Substitutions in a nanobody against a bacterial DUF3795 domain-containing protein

The target, a bacterial DUF3795 domain-containing protein: MKQLIACCGLDCESCDARIATVKNDDELREKTAQKWSAMNNAPEITAATINCMGCRADGVKFAYCSDYCEIRKCVSGKGFNTCGDCDELDSCQIVGAVLQHAPGARENLM

The starting binder, a nanobody of 113 residues: DVQLQASGGGSVQAGGSLRLSCVASQNSLYFTAVGWYRQVPGSQRERVALILFFFADYAGSVEGRFTISRDNAKNSIYLQMNNLKPEDSAVYYCRATYLRDYWGQGTQVTVSS

Modelled complex:
Amino acid sequence: MKQLIACCGLDCESCDARIATVKNDDELREKTAQKWSAMNNAPEITAATINCMGCRADGVKFAYCSDYCEIRKCVSGKGFNTCGDCDELDSCQIVGAVLQHAPGARENLM
Amino acid sequence: DVQLQASGGGSVQAGGSLRLSCVASQNSLYFTAVGWYRQVPGSQRERVALILFFFADYAGSVEGRFTISRDNAKNSIYLQMNNLKPEDSAVYYCRATYLRDYWGQGTQVTVSS
Repeated sequence: MKQLIACCGLDCESCDARIATVKNDDELREKTAQKWSAMNNAPEITAATINCMGCRADGVKFAYCSDYCEIRKCVSGKGFNTCGDCDELDSCQIVGAVLQHAPGARENLM
Repeated sequence: DVQLQASGGGSVQAGGSLRLSCVASQNSLYFTAVGWYRQVPGSQRERVALILFFFADYAGSVEGRFTISRDNAKNSIYLQMNNLKPEDSAVYYCRATYLRDYWGQGTQVTVSS
């Protein structure tokens, strides 16, 4: 399994926050912050906060991913690497929301 | 348990606009996913718009006309619907995922030609 596959099966390789971090791309940080803050009415999301090395990688993580993501919390609490290690993958309503929207995520967890 | 209350439906002429709101009963929830779905009698409920984490996605039939957003401080999910068409007439349901899926009871949107 690629290191950049998130706990939920999404691919952090394509995440704008990770891309902006690894390329140190301040224009992408600003663009990403504007989009995410407007969509979520979250003025605390600024270019300075758009930092992430990936969900399962070493290093900084975007605050939602480190502090609030219930999928990452569950995986960590059970001692798993990803939701692919969980016997309840096919019936889980939490990661099921990701898999229903991003069907490639299930394949990434295999 | 979280309860979702959808509102903002009504009757409007084609070309008009409506804004749907969905309020969650608990404060400060960081939903994994929030979305709007719609259903015409006799059909399956179809996804209209979704925010998954920080990524928005839209059904092709509404892209460019509808905008989903949320306000976590107000525990609210919104759907701004512009340039409405008769085929947008349906019951609209909000959905949110936190520990499990939650659904609102729906709000009727009726668009007349």

The site on the target is mostly helical. It offers aromatic and other nonpolar side chains, including Leu10, Trp36, Met39, Phe62, Tyr64 and Tyr68, along with polar partners at Asn40, Asn41 and Glu70. A helical stretch from Gln93 to His101 mixes both kinds. The nanobody meets this surface with its CDR loops and part of its framework. Numbering runs sequentially along each chain, without an antibody numbering scheme.

Each round alters the current lead, meaning the best design so far, and is judged against it. All structures and outcomes here are computed rather than measured, so they may be mistaken.

1. Binder Leu50, in CDR2, rests against target His101. Is the L50I variant worse at binding than the current lead, the starting design? Result: No, it is predicted to be equivalent, and the lead stays. Ile50 also rests against His101, which suggests that this contact is indifferent to where the side chain branches.

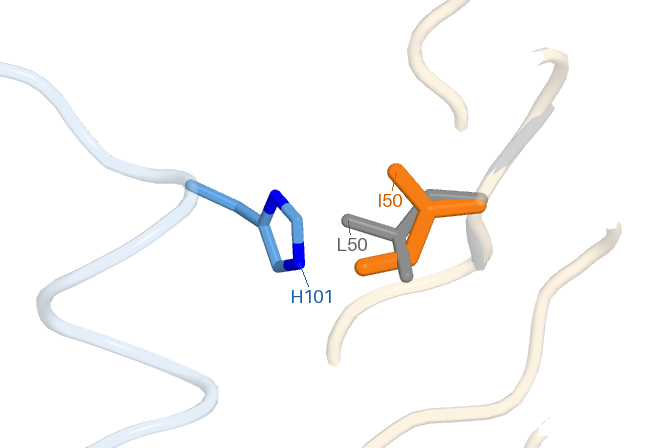
L50I beside target His101, with the old side chain gray, the new one orange and the target's residues blue. The close-ups each come from a single predicted structure, whose polar contacts are dashed; the text follows the consensus of the predictions, so the two can differ.

2. Binder Tyr98, in CDR3, lies against target Glu70. Does Y98V improve binding, or is it a liability? Result: It is a severe liability in the prediction and is dropped. The variant cannot be placed reliably on the target, so its contacts are unknown. Valine may lack the reach and polar tip that suit a neighboring glutamate.

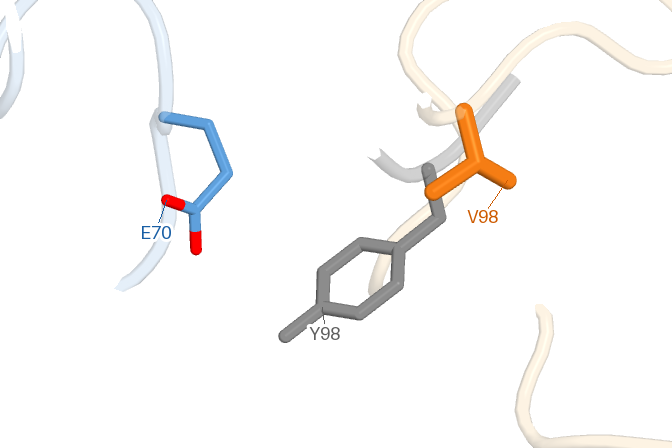
Y98V, shown with target Glu70.

3. Binder Phe55, in CDR2, leans on target Trp36. Would the F55L variant be a stronger or a weaker candidate for binding? Result: Weaker, by prediction, so Phe55 remains. Leu55 gives up Trp36 and only grazes target Met39. A flat aromatic ring may fit this part of the site better than a branched aliphatic group.

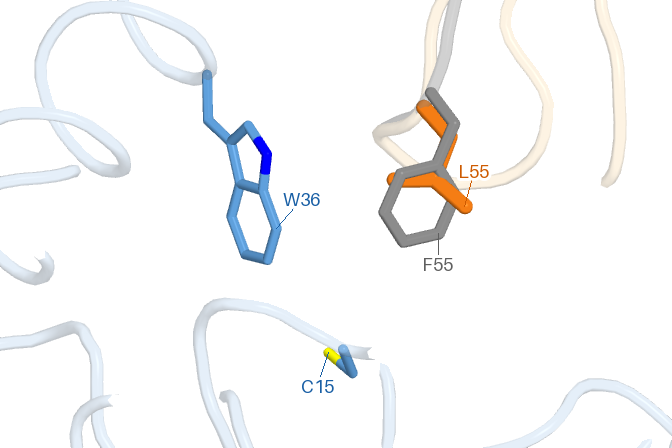
F55L, shown with target Cys15 and Trp36.

4. Binder Phe53, in CDR2, nestles among target Cys8, Leu10, Tyr64 and Val98. Can F53I be regarded as beneficial for engaging the target? Result: No, it is computed to be inconsequential and is not adopted. Ile53 retains only Tyr64. The contacts alone do not explain why this costs so little, though a bulky nonpolar group may be enough here.

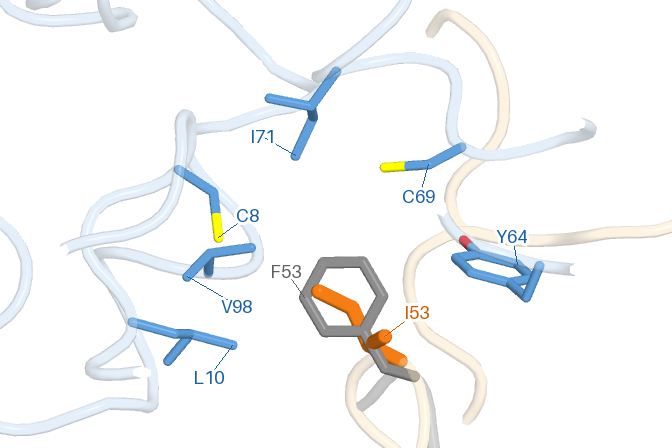
F53I among target Cys8, Leu10, Tyr64, Cys69, Ile71 and Val98.

5. Binder Leu52, in CDR2, presses on target Val98, while binder Arg100, in CDR3, brushes target Gln93 and Ile94. Is the L52V+R100Y variant worse at binding than the current lead? Result: Yes, it is predicted to be worse and is set aside. Val52 contacts target Val98 and His101, and Tyr100 skims Gln93. No clear loss of packing accounts for the decline, and either substitution could be responsible.

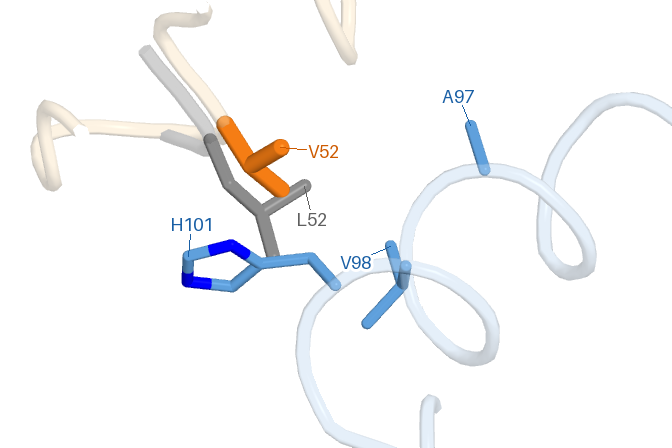
L52V, shown with target Ala97, Val98 and His101.

6. Consider binder Leu50 again, seated against target His101. Does L50F improve binding, or is it a liability? Result: Neither; the modelled effect is neutral, and Leu50 stays. Phe50 makes only glancing contact with His101, and binder Asp101 loses its backbone hydrogen bond to target Gln93. Neither that bond nor close packing at position 50 appears decisive.

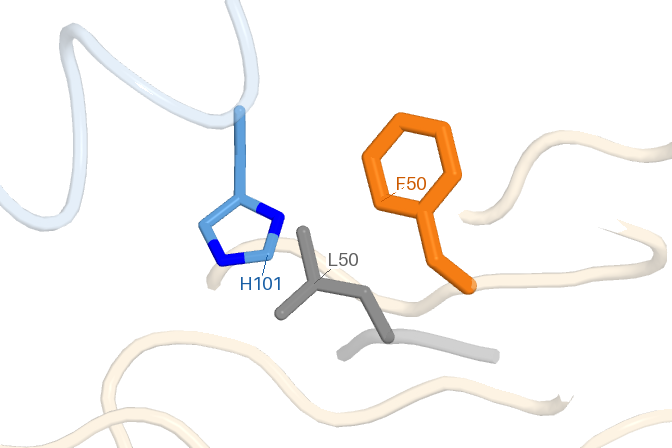
L50F beside target His101.

7. Binder Arg95, in CDR3, hydrogen-bonds to target Gln100. Would the R95K variant be a stronger or a weaker candidate? Result: Stronger, the prediction says, and it becomes the current lead. Lys95 keeps both the positive charge and the bond to Gln100, so the contacts do not explain the gain. Its small amino group may be easier to accommodate than arginine's broad guanidinium.

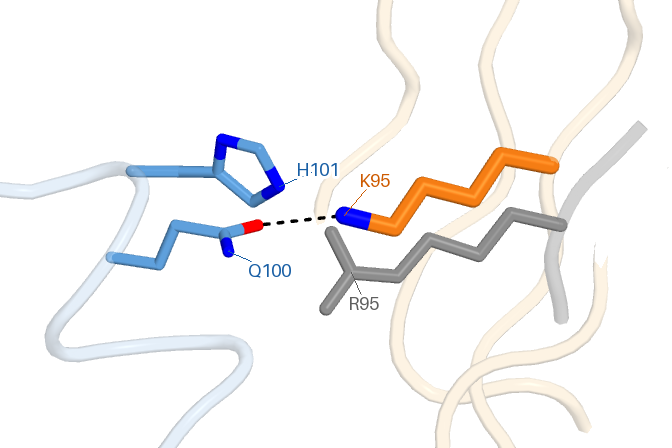
R95K, shown with target Gln100 and His101.

8. In this lead, binder Thr32, in CDR1, lightly touches target Tyr64, Ala97 and Val98, and binder Leu52 sits on Val98. Can T32F+L52Y be regarded as beneficial? Result: No, it is predicted to be highly detrimental and is discarded. Phe32 meets target Ile71 and Ala97, Tyr52 moves to target His101 and Ala102, and binder Phe54 loses target Asn40. Together, the larger rings may crowd the interface and disturb its existing fit.

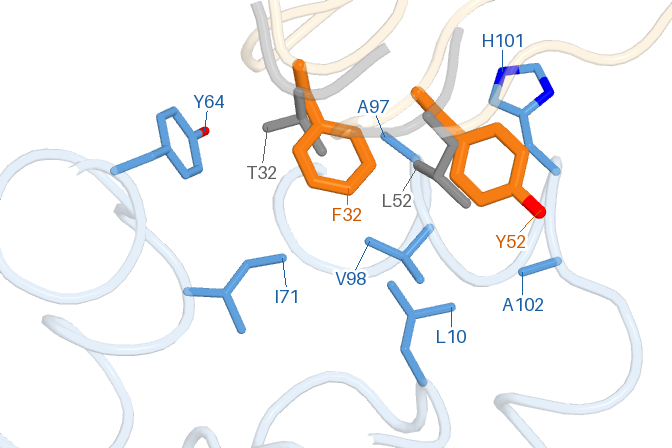
T32F+L52Y among target Leu10, Tyr64, Ile71, Ala97, Val98, His101 and Ala102.

9. With Lys95 in place, binder Phe55 has no consistent partner on the target. Is the F55L variant worse at binding than this lead? Result: Yes, it is computed to be worse, and the lead holds. Leu55 again grazes target Met39, while binder Phe54 loses target Asn40. The ring at position 55 may help position its neighbor even without a firm contact of its own.

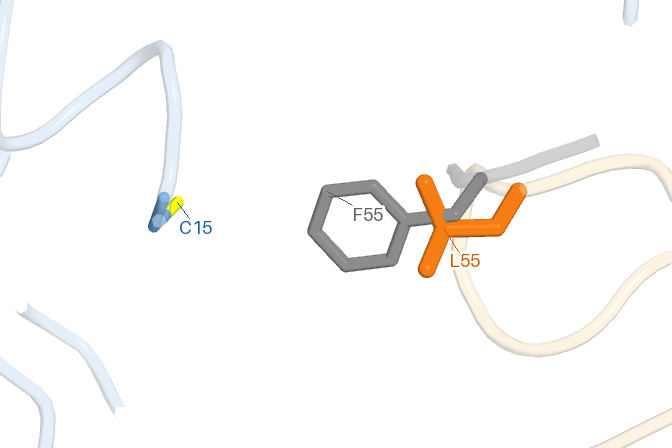
F55L, shown with target Cys15.

10. Binder Thr32 still skims target Tyr64, Ala97 and Val98, and binder Leu50 lies on target His101. Does T32N+L50F improve binding, or is it a liability? Result: It is a predicted liability and is not kept. Asn32 loosely touches target Tyr64, Glu70, Ile71 and Ile94, while Phe50 holds His101. Since L50F alone is neutral in the starting design, suspicion falls on Asn32, whose amide gains no hydrogen bond to the target, but it is not tested separately.

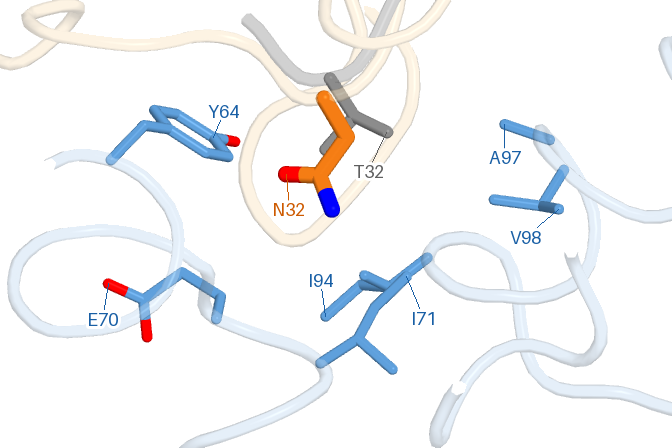
T32N among target Tyr64, Glu70, Ile71, Ile94, Ala97 and Val98.

11. Binder Phe54, in CDR2, fits against target Trp36, Asn40, Phe62 and Tyr64, and binder Leu50 against target His101. Would L50G+F54A make a stronger or a weaker candidate? Result: Much weaker, as modelled, so both residues stay. Gly50 has no lasting contact, Ala54 keeps only Trp36, and binder Phe53 loses target Val98. Binder Leu52 gains target Leu10 and binder Asp57 hydrogen-bonds to His101, without making up the loss. Stripping away so much nonpolar surface is the likely cause, though each substitution's share is unknown.

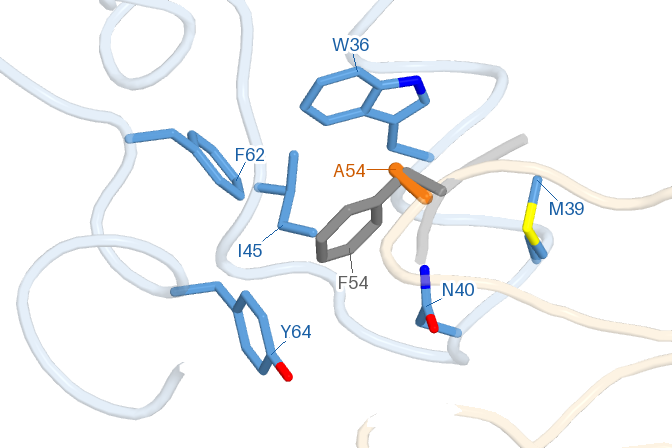
F54A among target Trp36, Met39, Asn40, Ile45, Phe62 and Tyr64.

12. Binder Phe54 occupies that same largely aromatic pocket, and nearby binder Ala56 just reaches target Met39. Can F54Y+A56P be regarded as beneficial? Result: No, the prediction is strongly unfavorable, and the lead is unchanged. No dependable bound arrangement emerges to show why. The added hydroxyl might be hard to bury, or proline might distort the CDR2 backbone.

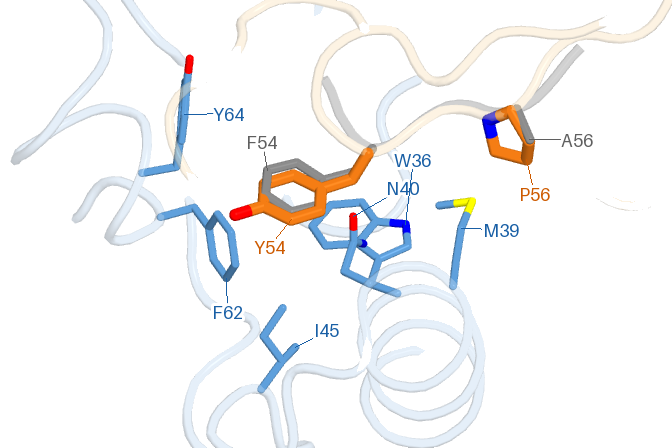
F54Y+A56P, shown with target Trp36, Met39, Asn40, Ile45, Phe62 and Tyr64.

13. Binder Tyr30, in CDR1, lies against target Tyr64 and Tyr68, while binder Phe55 lacks a settled contact. Is the Y30F+F55Y variant worse at binding than the current lead? Result: No, it is predicted to be better, and both substitutions join Lys95 in the lead. Phe30 keeps both target tyrosines, and Tyr55 brushes target Ser14, Cys15, Asp16 and Met39. A hydroxyl may be dispensable at position 30 and useful near the polar residues facing position 55, but the credit belongs to the pair.

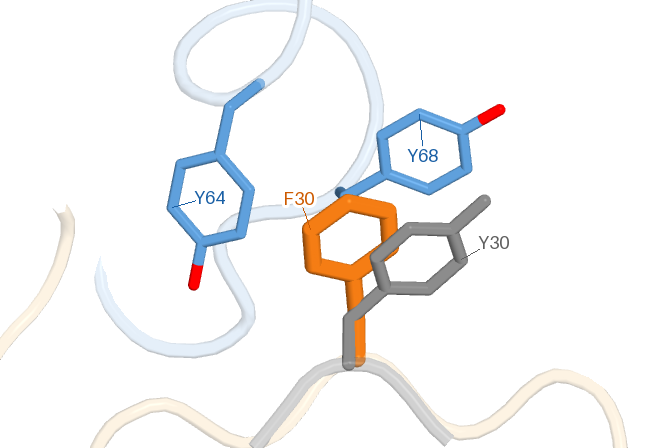
Y30F, shown with target Tyr64 and Tyr68.

14. Binder Phe30 now contacts target Tyr64 and Tyr68, and binder Leu99, in CDR3, rests on target Glu70 and Ile94. Does F30Y+L99T improve binding, or is it a liability? Result: It is a large computed liability and is rejected. Tyr30 keeps only Tyr68, and Thr99 scarcely reaches Ile94. Binder Tyr98 loses a hydrogen bond to Glu70, and binder Ser69 and Arg100 lose their packing against target Met39 and Gln93, respectively. Binder Thr97 picks up Ile94 and binder Asp101 picks up Gln93. The shorter, more polar threonine may unsettle CDR3, though the restored hydroxyl at position 30 could contribute.

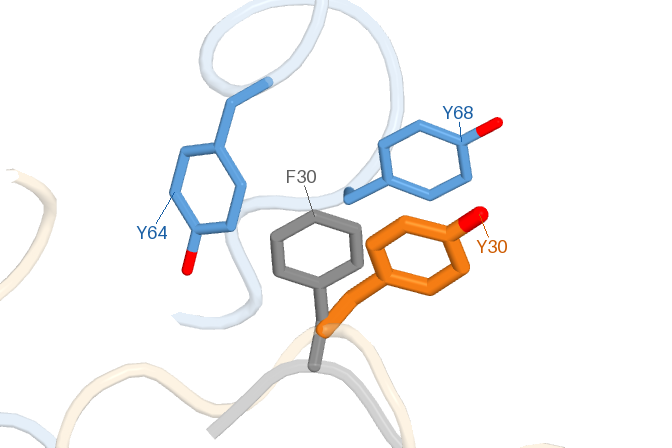
F30Y, shown with target Tyr64 and Tyr68.

15. Binder Lys95 donates a hydrogen bond to target Gln100. Would the K95R variant be a stronger or a weaker candidate in the present lead? Result: Weaker, according to the prediction, so lysine stays. Arg95 keeps the bond and binder Tyr55 gains target Trp36, but binder Phe30 loses target Tyr68, binder Phe53 loses target Cys8, and binder Tyr98 loses its bond to target Glu70. This agrees with round 7 and suggests that lysine lets the rest of the interface seat better.

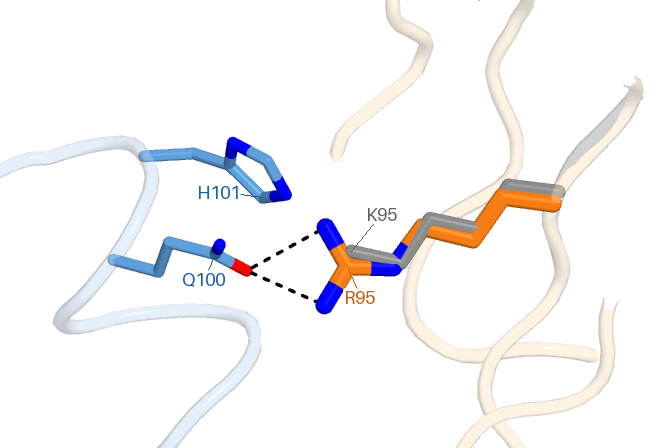
K95R, shown with target Gln100 and His101.

16. Binder Thr97, in CDR3, sits against target Ala97. Can T97N be regarded as beneficial for engaging the target? Result: Yes, it is predicted to be beneficial and is carried into the lead. Asn97 preserves that packing and adds a hydrogen bond to the backbone of target Gln93. The amide extends farther than threonine's hydroxyl, and the added bond probably explains the gain.

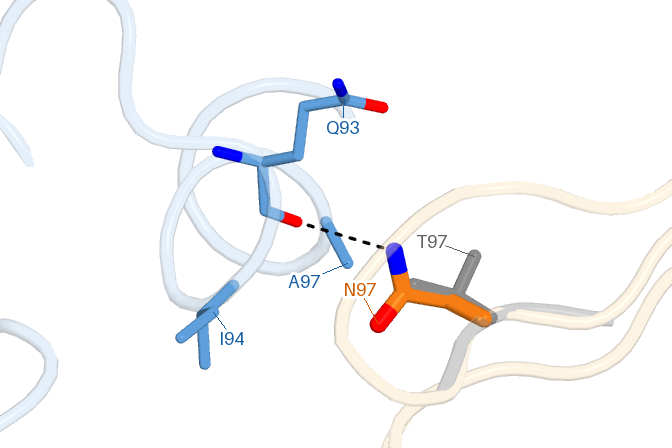
T97N, shown with target Gln93, Ile94 and Ala97.

17. Binder Phe53 is surrounded by target Cys8, Leu10, Tyr64 and Val98, and binder Leu99 contacts target Glu70 and Ile94. Is the F53N+L99Y variant worse at binding than the current lead? Result: Yes, far worse in the prediction, and it is dropped. Asn53 only brushes Leu10 and Tyr64. Tyr99 keeps leucine's partners and hydrogen-bonds to Glu70, but binder Tyr98 loses its own bond there, and binder Phe54 loses target Asn40. Because isoleucine is tolerated at position 53, polarity in a nonpolar pocket is a plausible cause, although Tyr99 may share the blame.

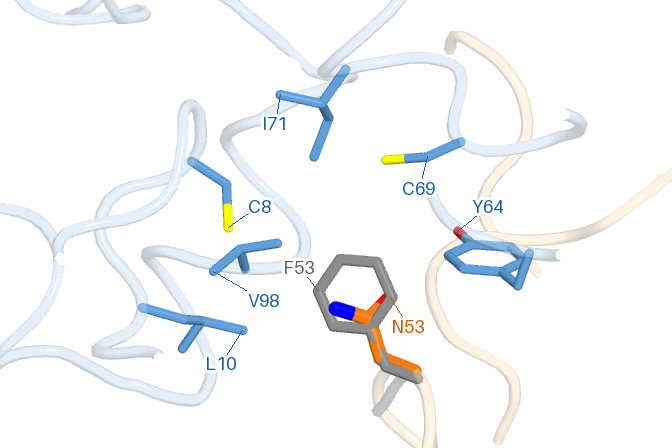
F53N among target Cys8, Leu10, Tyr64, Cys69, Ile71 and Val98.

18. Binder Asn97 touches target Ala97 and bonds to the backbone of target Gln93, a residue that binder Arg100 also leans on. Does N97L+R100S improve binding, or is it a liability? Result: It is a major liability as modelled, and the lead stands. The nanobody shifts on the target, with Leu97 meeting target His101 and Ser100 finding no regular partner. Binder Phe31 gains target Tyr68 and Cys69, and binder Tyr98 gains Gln93, while binder Phe30 loses Tyr68 and binder Phe53 loses target Cys8 and Tyr64. The original contacts with Gln93 may help keep the whole binder aligned.

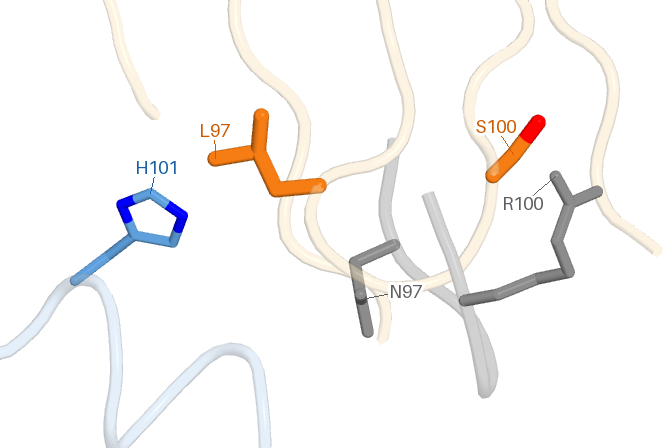
N97L+R100S near target His101, with the old binder laid onto the new pose.

19. Binder Tyr55 now hydrogen-bonds to the backbone of target Asp16, and binder Ala56 grazes target Met39. Would Y55L+A56I make a stronger or a weaker candidate? Result: Weaker, by computation, so it is not retained. Ile56 packs against Met39, but Leu55 merely skims that residue and forfeits the bond, while binder Phe54 loses target Asn40. This fits the preference for a ring suggested by rounds 3 and 9, though the effect of Ile56 is not isolated.

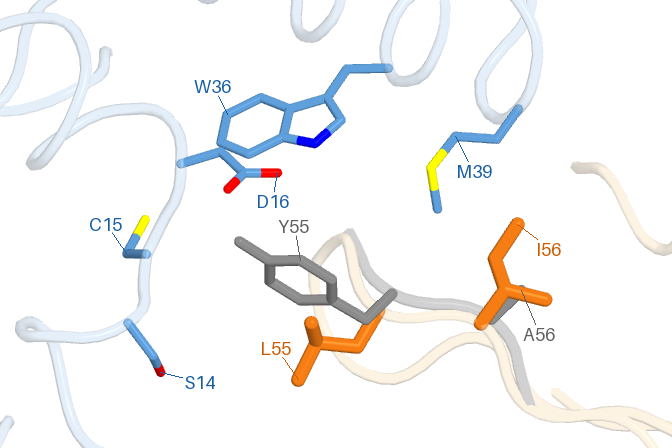
Y55L+A56I, shown with target Ser14, Cys15, Asp16, Trp36 and Met39.

The best design overall is the lead from round 16, which carries Y30F+F55Y+R95K+T97N. It is predicted to bind far better than the starting design, and its interface is modelled with confidence.

Its sequence: DVQLQASGGGSVQAGGSLRLSCVASQNSLFFTAVGWYRQVPGSQRERVALILFFYADYAGSVEGRFTISRDNAKNSIYLQMNNLKPEDSAVYYCKANYLRDYWGQGTQVTVSS

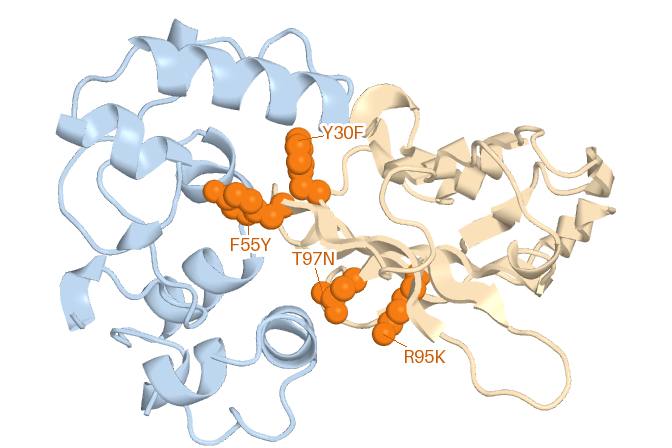
The whole final complex, with the target pale blue, the binder pale orange and the side chains that differ from the start as orange spheres.

What, then, does this target want from a binder? The predictions favor a nonpolar CDR2 core, with binder Phe54 against target Trp36, Phe62 and Tyr64, binder Leu52 on target Val98, and phenylalanine or isoleucine at position 53. Position 50 accepts leucine, isoleucine or phenylalanine. Position 55 does better with a ring, and the favored combination has binder Tyr55 bonding to the backbone of target Asp16 and binder Phe30 against target Tyr64 and Tyr68.

In CDR3, the predictions favor Lys95 for target Gln100, Asn97 for the backbone of target Gln93, and Tyr98 for target Glu70, with binder Leu99 and Arg100 packing alongside. In the binder's framework, Arg70 bonds to target Met39, Asn40 and Asn41, Asp71 to target Asn41, and Arg47 to target His101, although no round tests them.

The predictions argue directly against leucine at binder position 55, arginine at 95 and valine at 98. With less certainty, because the substitutions come in pairs, they also discourage large rings at 32 and 52, a polar residue at 53, replacing Phe54 or Leu99, proline at 56, and giving up the contacts of Asn97 and Arg100 with target Gln93.